# Nanobody substitutions against a Methanocorpusculum DUF86 protein

Target, a DUF86 domain-containing protein from Methanocorpusculum: MKSEYIYLDHMLQRCEKIRKITSSVKKEAFFLDEDKLDLVVHSLEIIGEATTHISKEFKKEHDEIPWQEIKDFRNVMFHQYFRIDPEVVWTVANTDIEDLYVFLIRILNKDEI

Starting nanobody (VHH): QVQLQESGGGLVQAGGSLRLSCAASGTISSIFSMGWYRQAPGKERELVASISSGGSTSYADSVKGRFTISRDNAKNTVYLQMNSLKPEDTAVYYCAVGIFSPSSPYGYKTYWGQGTQVTVSS

Computed backbone of the complex, before any changes:
């Protein structure tokens, strides 16, 4: 078993958590729910950290995943005063995370199980 | 610290109108989002209407076409105009605001009002 698959599975579990949260509320309700917002931001940070444990060789083999953009999620979510941008959080959670979820499922062969 | 002051609730006959307002005061840097929730006896609290700083709005299906949310950014105040009121609109209405706050772990916090009763008689 490749050690990277442990981190990929953790990333997938976090994608699933984000998808459950964002499918449960409308965008505008998300902006009024600090607990859900915090949970999504935390999950995105965990996903970004997990990419640091993936080898360069594996990343090259799976270049459909935008590894550097995922690592940098924190940089795009925070405004210049170290405050979150709720609009960006919602956008990342509903676009980039959906793409990542699909790629991780394929790599881990979850669709065939 | 932020305080929310709600007003405009009360008793009204079906078909009538009410206007709710909620003013935010205290140490406020920037309000991102404002909205109204309601909770009827024995039911879960539900989002009624919300409005972002850019003016984008959202409404519960049950109130679309009857309720209008607006905000006055200079006064840090959100309004809910409620027309064609029905007995099923009877609830406690809560103001909620999402505000950038340096004391929060991610610089964003939600504040809630104490609620105002709206009662619609048939």
């Amino acid at each position: 078993m490749k050690s990277e698959y442990i981190y990929l599975d953790h990333m997938l579990q976090r994608c699933e958590k984000i998808r459950k949260i964002t499918s449960s509320v409308k965008k505008e309700a998300f902006f009024l729910d600090e607990d859900k917002l915090d949970l999504v931001v935390h999950s995105l940070e965990i996903i970004g950290e997990a990419t640091t444990h993936i080898s360069k060789e594996f990343k090259k083999e799976h270049d459909e995943i935008p590894w550097q953009e995922i690592k940098d999620f924190r940089n795009v979510m925070f405004h210049q005063y170290f405050r979150i941008d709720p609009e960006v959080v919602w956008t990342v959670a509903n676009t980039d995370i959906e793409d990542l979820y699909v790629f991780l499922i394929r790599i881990l062969n979850k669709d065939e199980i | 610290q932020v305080q929310l002051q709600e007003s405009g609730g009360g008793l009204v006959q079906a078909g009538g109108s009410l206007r709710l307002s909620c003013a935010a005061s205290g140490t406020i840097s920037s309000i991102f989002s404002m909205g109204w929730y309601r909770q009827a006896p024995g039911k879960e609290r539900e989002l009624v209407a919300s409005i972002s700083s850019g003016g984008s709005t959202s409404y519960a299906d049950s109130v679309k076409g009857r309720f209008t949310i607006s905000r006055d950014n200079a006064k840090n105040t959100v309004y809910l105009q409620m027309n064609s009121l029905k007995p099923e609109d009877t609830a406690v209405y809560y103001c909620a605001v999402g505000i950038f706050s340096p004391s929060s772990p991610y610089g964003y916090k939600t504040y809630w009002g104490q609620g105002t009763q709206v009662t619609v008689s048939s």

The site on the target is largely helical. It combines hydrophobic residues, including Phe31, Leu32, Leu37 and Val41, with the acidic Glu28, Glu34, Asp38 and Glu45, and extends to Arg83, Ile84 and Pro86. Numbering is sequential along each chain rather than by an antibody scheme, and all substitutions are in the nanobody. The structures and changes in binding described here are predictions, not measurements.

In the starting nanobody, Phe32 and Ser33 of CDR1 rest on the patch around target Phe31 and Leu32, while Ser58 of CDR2 meets target Glu28. Framework residues Tyr37 and Leu47 contact target Leu32 and Ala29, respectively. CDR3 spans much of the site through Phe100, Tyr106, Tyr108 and Thr110.

## CDR1 and its neighbours around target Phe31 and Leu32

Ser30Tyr + Met34Phe + Tyr106Trp ranks far worse than the starting design. The two original CDR1 residues only graze the target, but Tyr106 lies against target Asp38, Val41, Phe78 and Ile84 and hydrogen-bonds to target Glu45. Tryptophan is bulkier and lacks the hydroxyl, which may matter, although the variant has no reliable pose and the three effects cannot be separated.

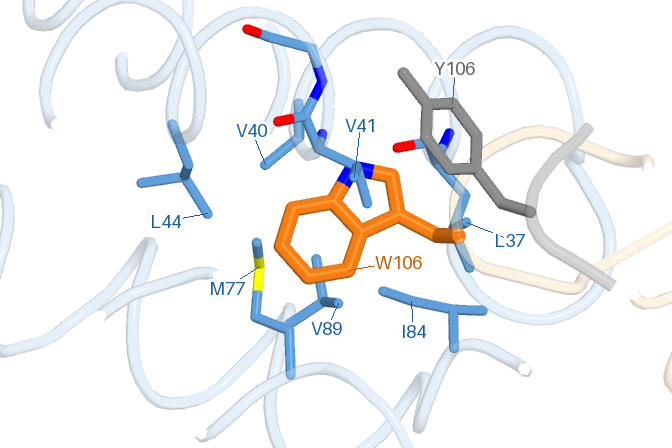
Tyr106Trp laid onto the earlier design's pose near target Leu37, Val41, His42 and Ile84, with the old side chain gray, the new one orange and target residues blue. In every panel, a dashed line is a polar contact in that particular model; the description keeps to bonds found in a majority of the models.

Ser33Asn alone is also a far poorer predicted binder than the start. Serine sits against target Leu32, whereas the asparagine variant cannot be placed with confidence. A larger polar side chain probably fits badly against this hydrophobic surface.

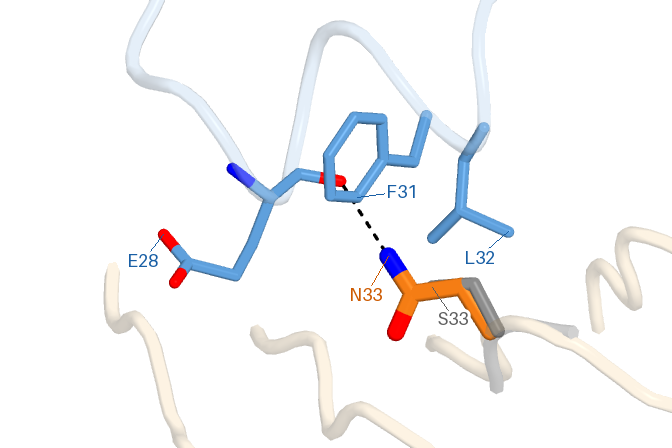
Ser33Asn beside target Glu28, Phe31 and Leu32.

Ser52Thr + Lys109Arg is predicted to improve binding and becomes the running best. In CDR2, Ser52 has no stable contact, but threonine, with its extra methyl group, reaches target Phe31. In CDR3, Lys109 only brushes target Glu34, while arginine lies against it and forms a salt bridge. Either change could account for the gain.

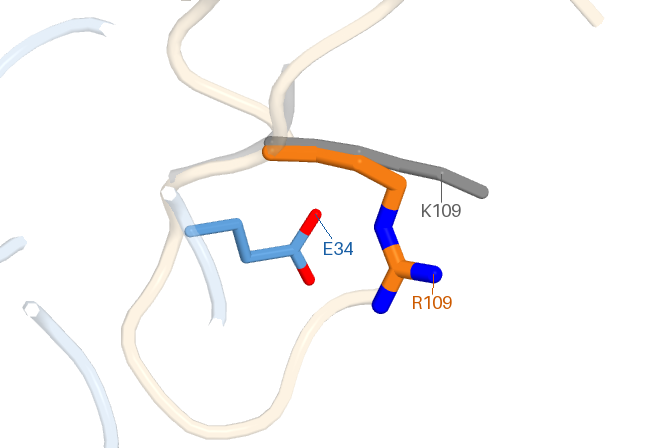
Lys109Arg beside target Glu34.

Ser33Arg + Ile99Leu + Arg109Lys ranks far worse than the running best and yields no dependable pose. It puts a long, charged side chain where Ser33 meets target Leu32 and removes the arginine paired with target Glu34; Ile99 has no stable contact to lose. Crowding at position 33 would agree with the asparagine result, but is not isolated here.

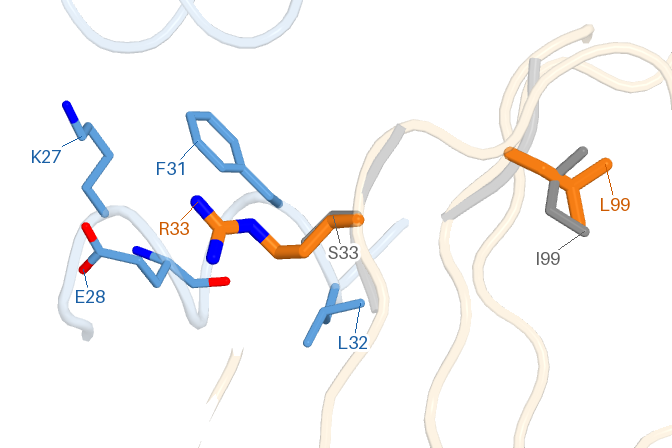
Ser33Arg + Ile99Leu laid onto the earlier design's pose, with target Lys27, Glu28, Phe31 and Leu32.

Ser33Ala + Ser58Thr + Gly98Ala is a better predicted binder, and all three substitutions are carried forward. Ala33 keeps the contact with target Leu32 and adds target Phe31. Thr58 stays on target Glu28 and also reaches target Lys26, while Ala98 in CDR3 settles against target Leu32, which glycine hardly meets.

Elsewhere, binder Ser50 gains contact with target Leu32 and a hydrogen bond to the backbone of target Glu28, although binder Tyr106 loses its hold on target Ile84. Small increases in nonpolar surface appear, as a group, to improve the fit around the hydrophobic patch.

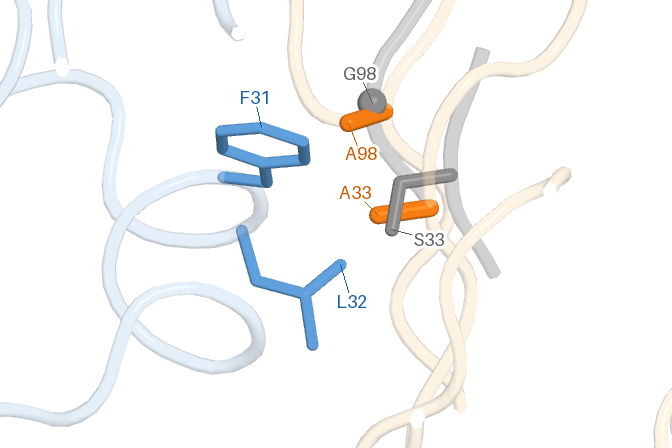
Ser33Ala + Gly98Ala beside target Phe31 and Leu32.

Phe32Gln is predicted to impair binding. The binder's phenylalanine rests on target Phe31 and Pro86, and glutamine makes only glancing contact with either. CDR3 contacts shift too, with Tyr108 losing its hydrogen bonds to target Asp38 and Tyr106 regaining target Ile84. An aromatic ring probably suits the two nonpolar target rings better than an amide does.

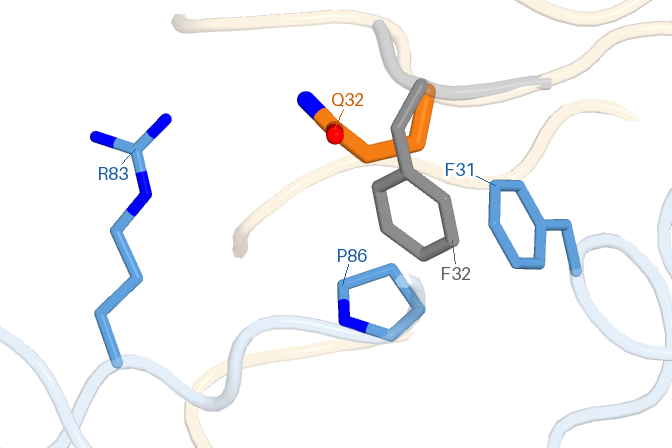
Phe32Gln with target Phe31, Arg83 and Pro86.

With Ala33Val + Thr58Ser, the nanobody is far less likely to bind, by the model. No reliable pose emerges, so only the old contacts offer clues. Valine is nonpolar, but its branch may crowd the place where Ala33 meets target Phe31 and Leu32. Serine also removes a methyl group from the residue touching target Lys26 and Glu28.

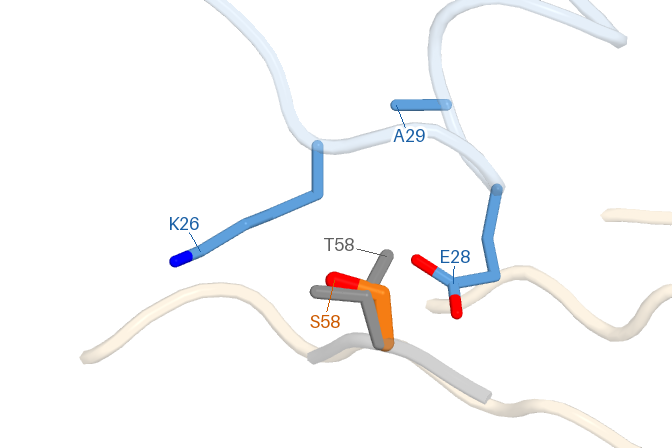
Thr58Ser laid onto the earlier design's pose, near target Lys26, Glu28 and Ala29.

## CDR3 and its aromatic side chains

Ala33Val + Phe100Tyr + Tyr108Asn ranks far worse, and its placement on the target is uncertain. In the running best, Phe100 contacts target Arg83 and Pro86, while Tyr108 lies across target Glu34, Leu37, Asp38 and Ile84 and hydrogen-bonds to that aspartate. Asparagine is unlikely to cover the same surface, but Val33 is present again and could explain the loss as well.

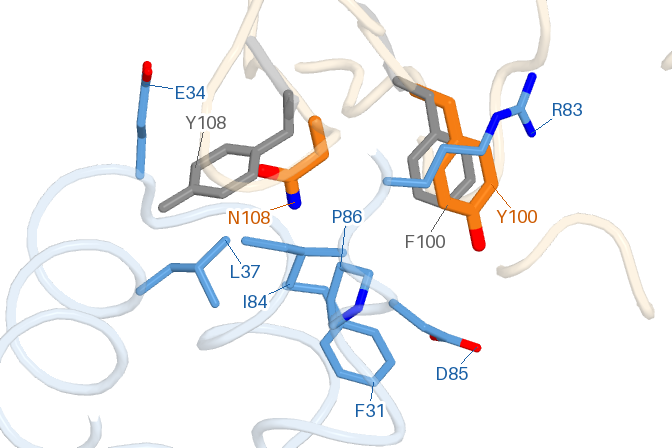
Phe100Tyr + Tyr108Asn among target Phe31, Glu34, Leu37, Arg83, Ile84 and Pro86.

Ala96Gly + Phe100Trp + Tyr106Thr gives a poorer predicted binder. Position 96 remains marginal to the interface, and Trp100 keeps target Arg83 but not Pro86. Thr106 makes a backbone hydrogen bond with target Ile84 while giving up the tyrosine's contacts with target Asp38, Val41 and Phe78. Binder Tyr108 also loses its hydrogen bonds to target Asp38. Reduced coverage of this helix is a plausible cause.

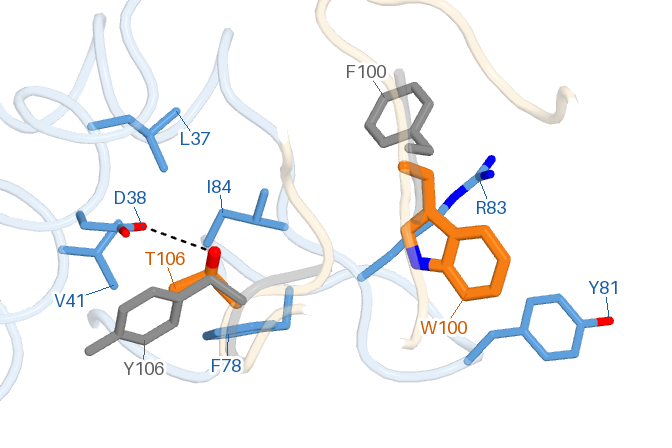
Phe100Trp + Tyr106Thr with target Asp38, Val41, Phe78, Arg83 and Ile84.

Ile99Ala ranks better and joins the running best. Neither side chain has a stable target contact, and the variant loses both the contact of binder Phe100 with target Pro86 and the salt bridge from binder Arg109 to target Glu34. The contacts do not explain the gain, though a smaller residue might let CDR3 adopt its shape more easily.

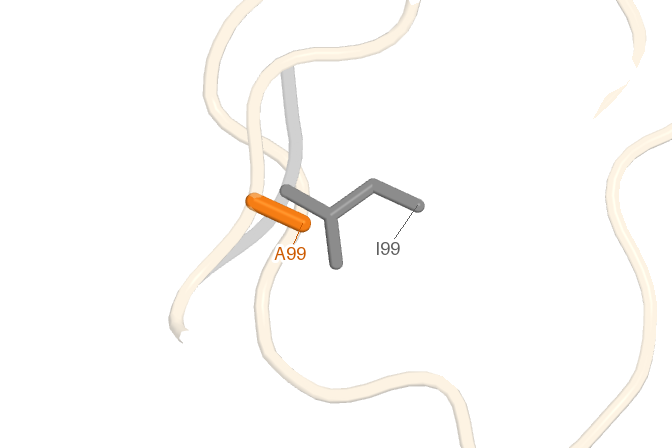
Ile99Ala, with no target residue close enough to be drawn.

## CDR2 at target Glu28, and positions along CDR3

Ser50Ile + Thr110Ser is predicted to impair binding severely. Ile50 still contacts target Glu28 and Leu32 and adds target Ala29, but it cannot make the serine's hydrogen bond to the backbone of target Glu28. Binder Tyr37 and Thr58 also lose contact with target Leu32 and Lys26, respectively. Because Ser110 preserves the threonine's hydrogen bonds, position 50 is the likelier source of the loss.

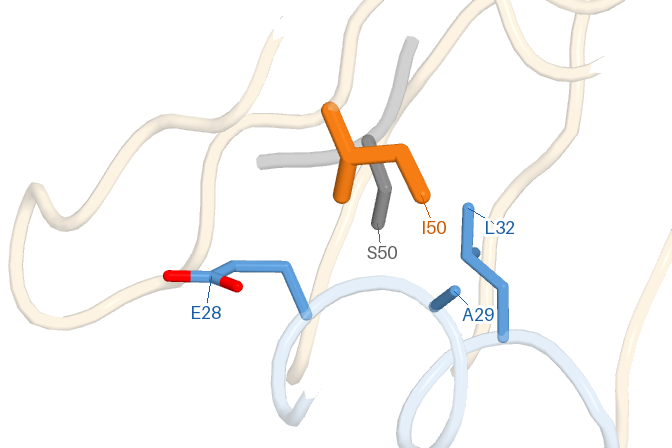
Ser50Ile beside target Glu28, Ala29 and Leu32.

Pro102Asp leaves predicted binding about the same and is not retained. Neither residue makes lasting contact with the target, which may be why this CDR3 position tolerates a new charge.

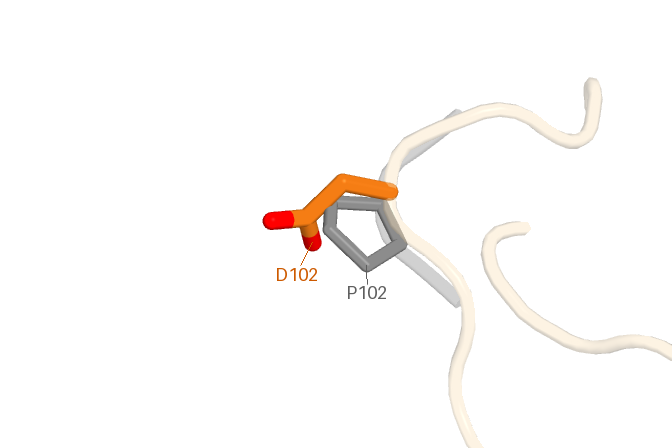
Pro102Asp, with no target residue near enough to appear.

Ala33Trp + Ser50Lys + Tyr108Asn is far less likely to bind, according to the model, and has no trustworthy pose. Two small binder residues that meet target Leu32 become large, one of them charged, and the tyrosine that hydrogen-bonds to target Asp38 is gone. Any of these changes could disrupt the interface.

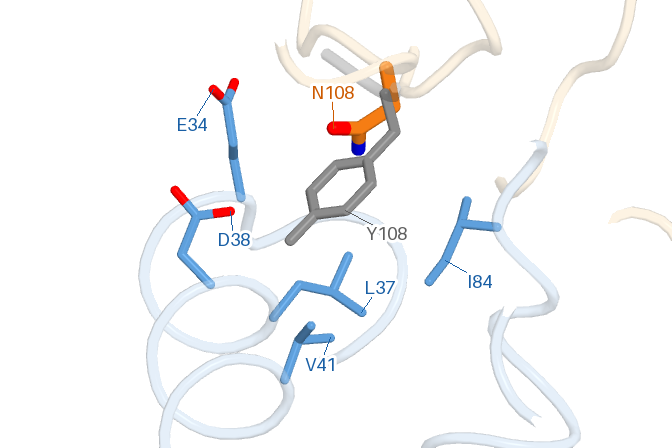
Tyr108Asn laid onto the earlier design's pose, with target Glu34, Leu37, Asp38, Val41 and Ile84.

Ser56Ile + Thr58Ser + Phe100Tyr ranks worse than the running best. Ser56 hydrogen-bonds to target Glu28, which isoleucine scarcely touches, and Ser58 no longer reaches target Lys26. Binder Ser50 also loses its hydrogen bond to the target backbone. Tyr100 keeps target Arg83 and adds Pro86, which suggests that the cost lies mainly in the loosened CDR2 contacts.

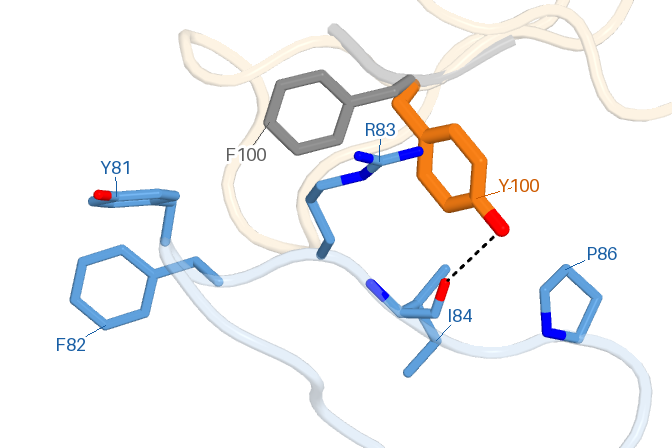
Phe100Tyr with target Tyr81, Phe82, Arg83, Ile84 and Pro86.

On its own, Ser50Leu produces a far poorer predicted binder. Serine fits against target Glu28 and Leu32 and hydrogen-bonds to the glutamate's backbone, whereas the leucine variant cannot be positioned reliably. Taken with the isoleucine and lysine variants, this suggests that position 50 needs small size, a hydroxyl, or both.

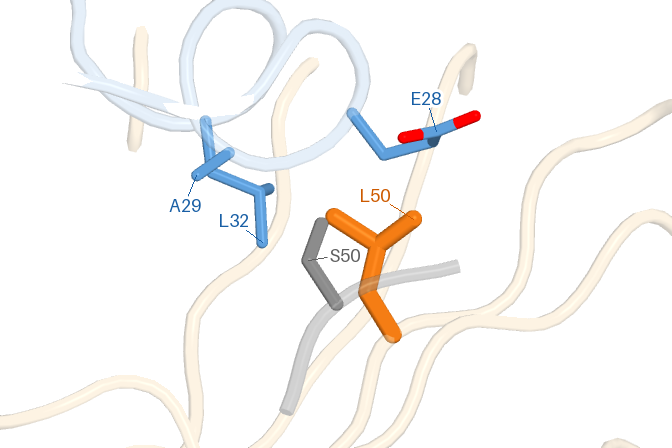
Ser50Leu beside target Glu28, Ala29 and Leu32.

Thr52Met + Thr57Gln + Thr58His is predicted to impair binding. Met52 keeps target Phe31 but loses Glu28, and Gln57 gives up a faint contact with the same glutamate. His58 keeps target Glu28 but loses Lys26. The hydrogen bond from binder Ser50 disappears again, so the larger side chains may together keep CDR2 from seating closely.

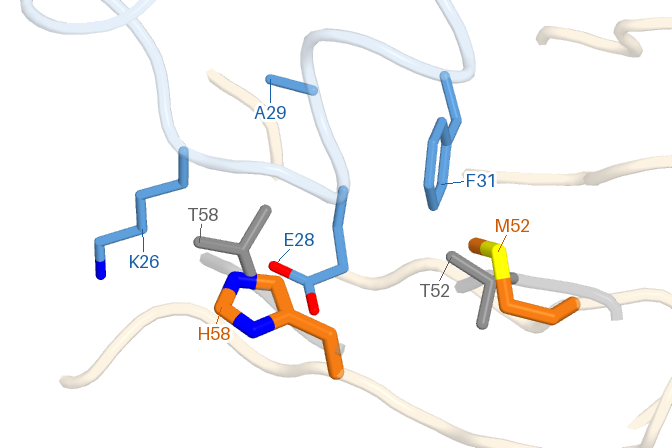
Thr52Met + Thr58His with target Lys26, Glu28, Ala29 and Phe31.

Phe100Ile ranks about level with the running best and is not carried forward. Contact at this position moves from target Arg83 to Ile84. Binder Arg109 regains its salt bridge with target Glu34, while binder Tyr106 loses its hydrogen bonds to target His42 and Glu45. These changes may offset one another, and an aromatic ring seems dispensable at position 100.

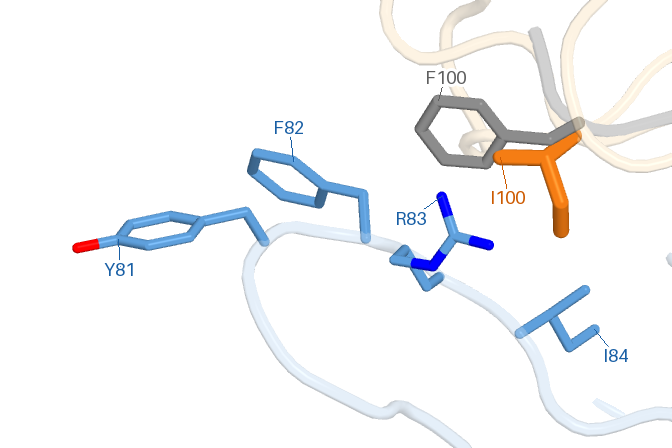
Phe100Ile with target Tyr81, Phe82, Arg83 and Ile84.

Thr52Ile makes no clear difference to predicted binding, so threonine stays. Both side chains contact target Glu28 and Phe31, suggesting that their shared branched shape matters more here than the hydroxyl.

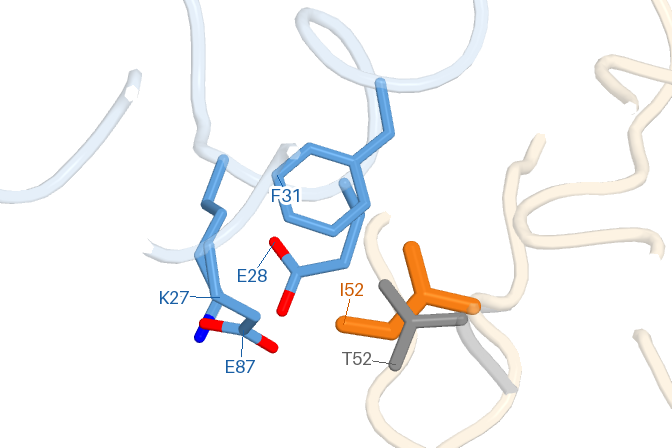
Thr52Ile with target Lys27, Glu28, Phe31 and Glu87.

## The interface as a whole

The best design overall carries Ser33Ala + Ser52Thr + Ser58Thr + Gly98Ala + Ile99Ala + Lys109Arg. It ranks far better than the start, and its interface is predicted with confidence.

Final nanobody: QVQLQESGGGLVQAGGSLRLSCAASGTISSIFAMGWYRQAPGKERELVASITSGGSTTYADSVKGRFTISRDNAKNTVYLQMNSLKPEDTAVYYCAVAAFSPSSPYGYRTYWGQGTQVTVSS

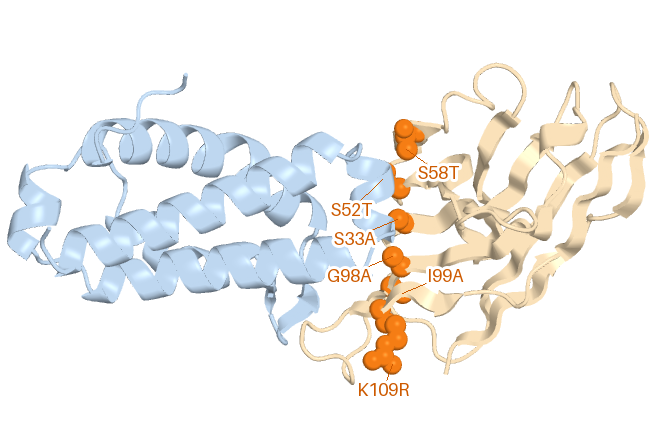
The final complex, with the target pale blue, the binder pale orange and side chains that differ from the start as orange spheres.

The predictions favor a close fit around target Phe31 and Leu32, supplied by an aromatic ring at binder position 32 and alanines at 33 and 98. Around target Glu28, they favor small hydroxyl-bearing CDR2 residues: Ser50 and Ser56 for hydrogen bonds, and Thr58 for packing. Binder position 52 accepts either threonine or isoleucine. Along the target helix bearing Asp38, His42 and Glu45, binder Tyr106 and Tyr108 combine broad contact with hydrogen bonding, although neither is substituted alone. Binder Thr110 adds hydrogen bonds at target Leu32 and Glu34.

Alanine is preferred to isoleucine at binder position 99 despite making no stable contact, while position 100 tolerates isoleucine and 102 tolerates aspartate. Binder Arg109 is retained, but its salt bridge does not appear essential. The clearest changes to avoid are larger side chains at binder positions 33 and 50, where every such variant ranks far worse. The predictions also argue against a polar replacement for binder Phe32 and, less directly, against shortening binder Tyr106 or Tyr108.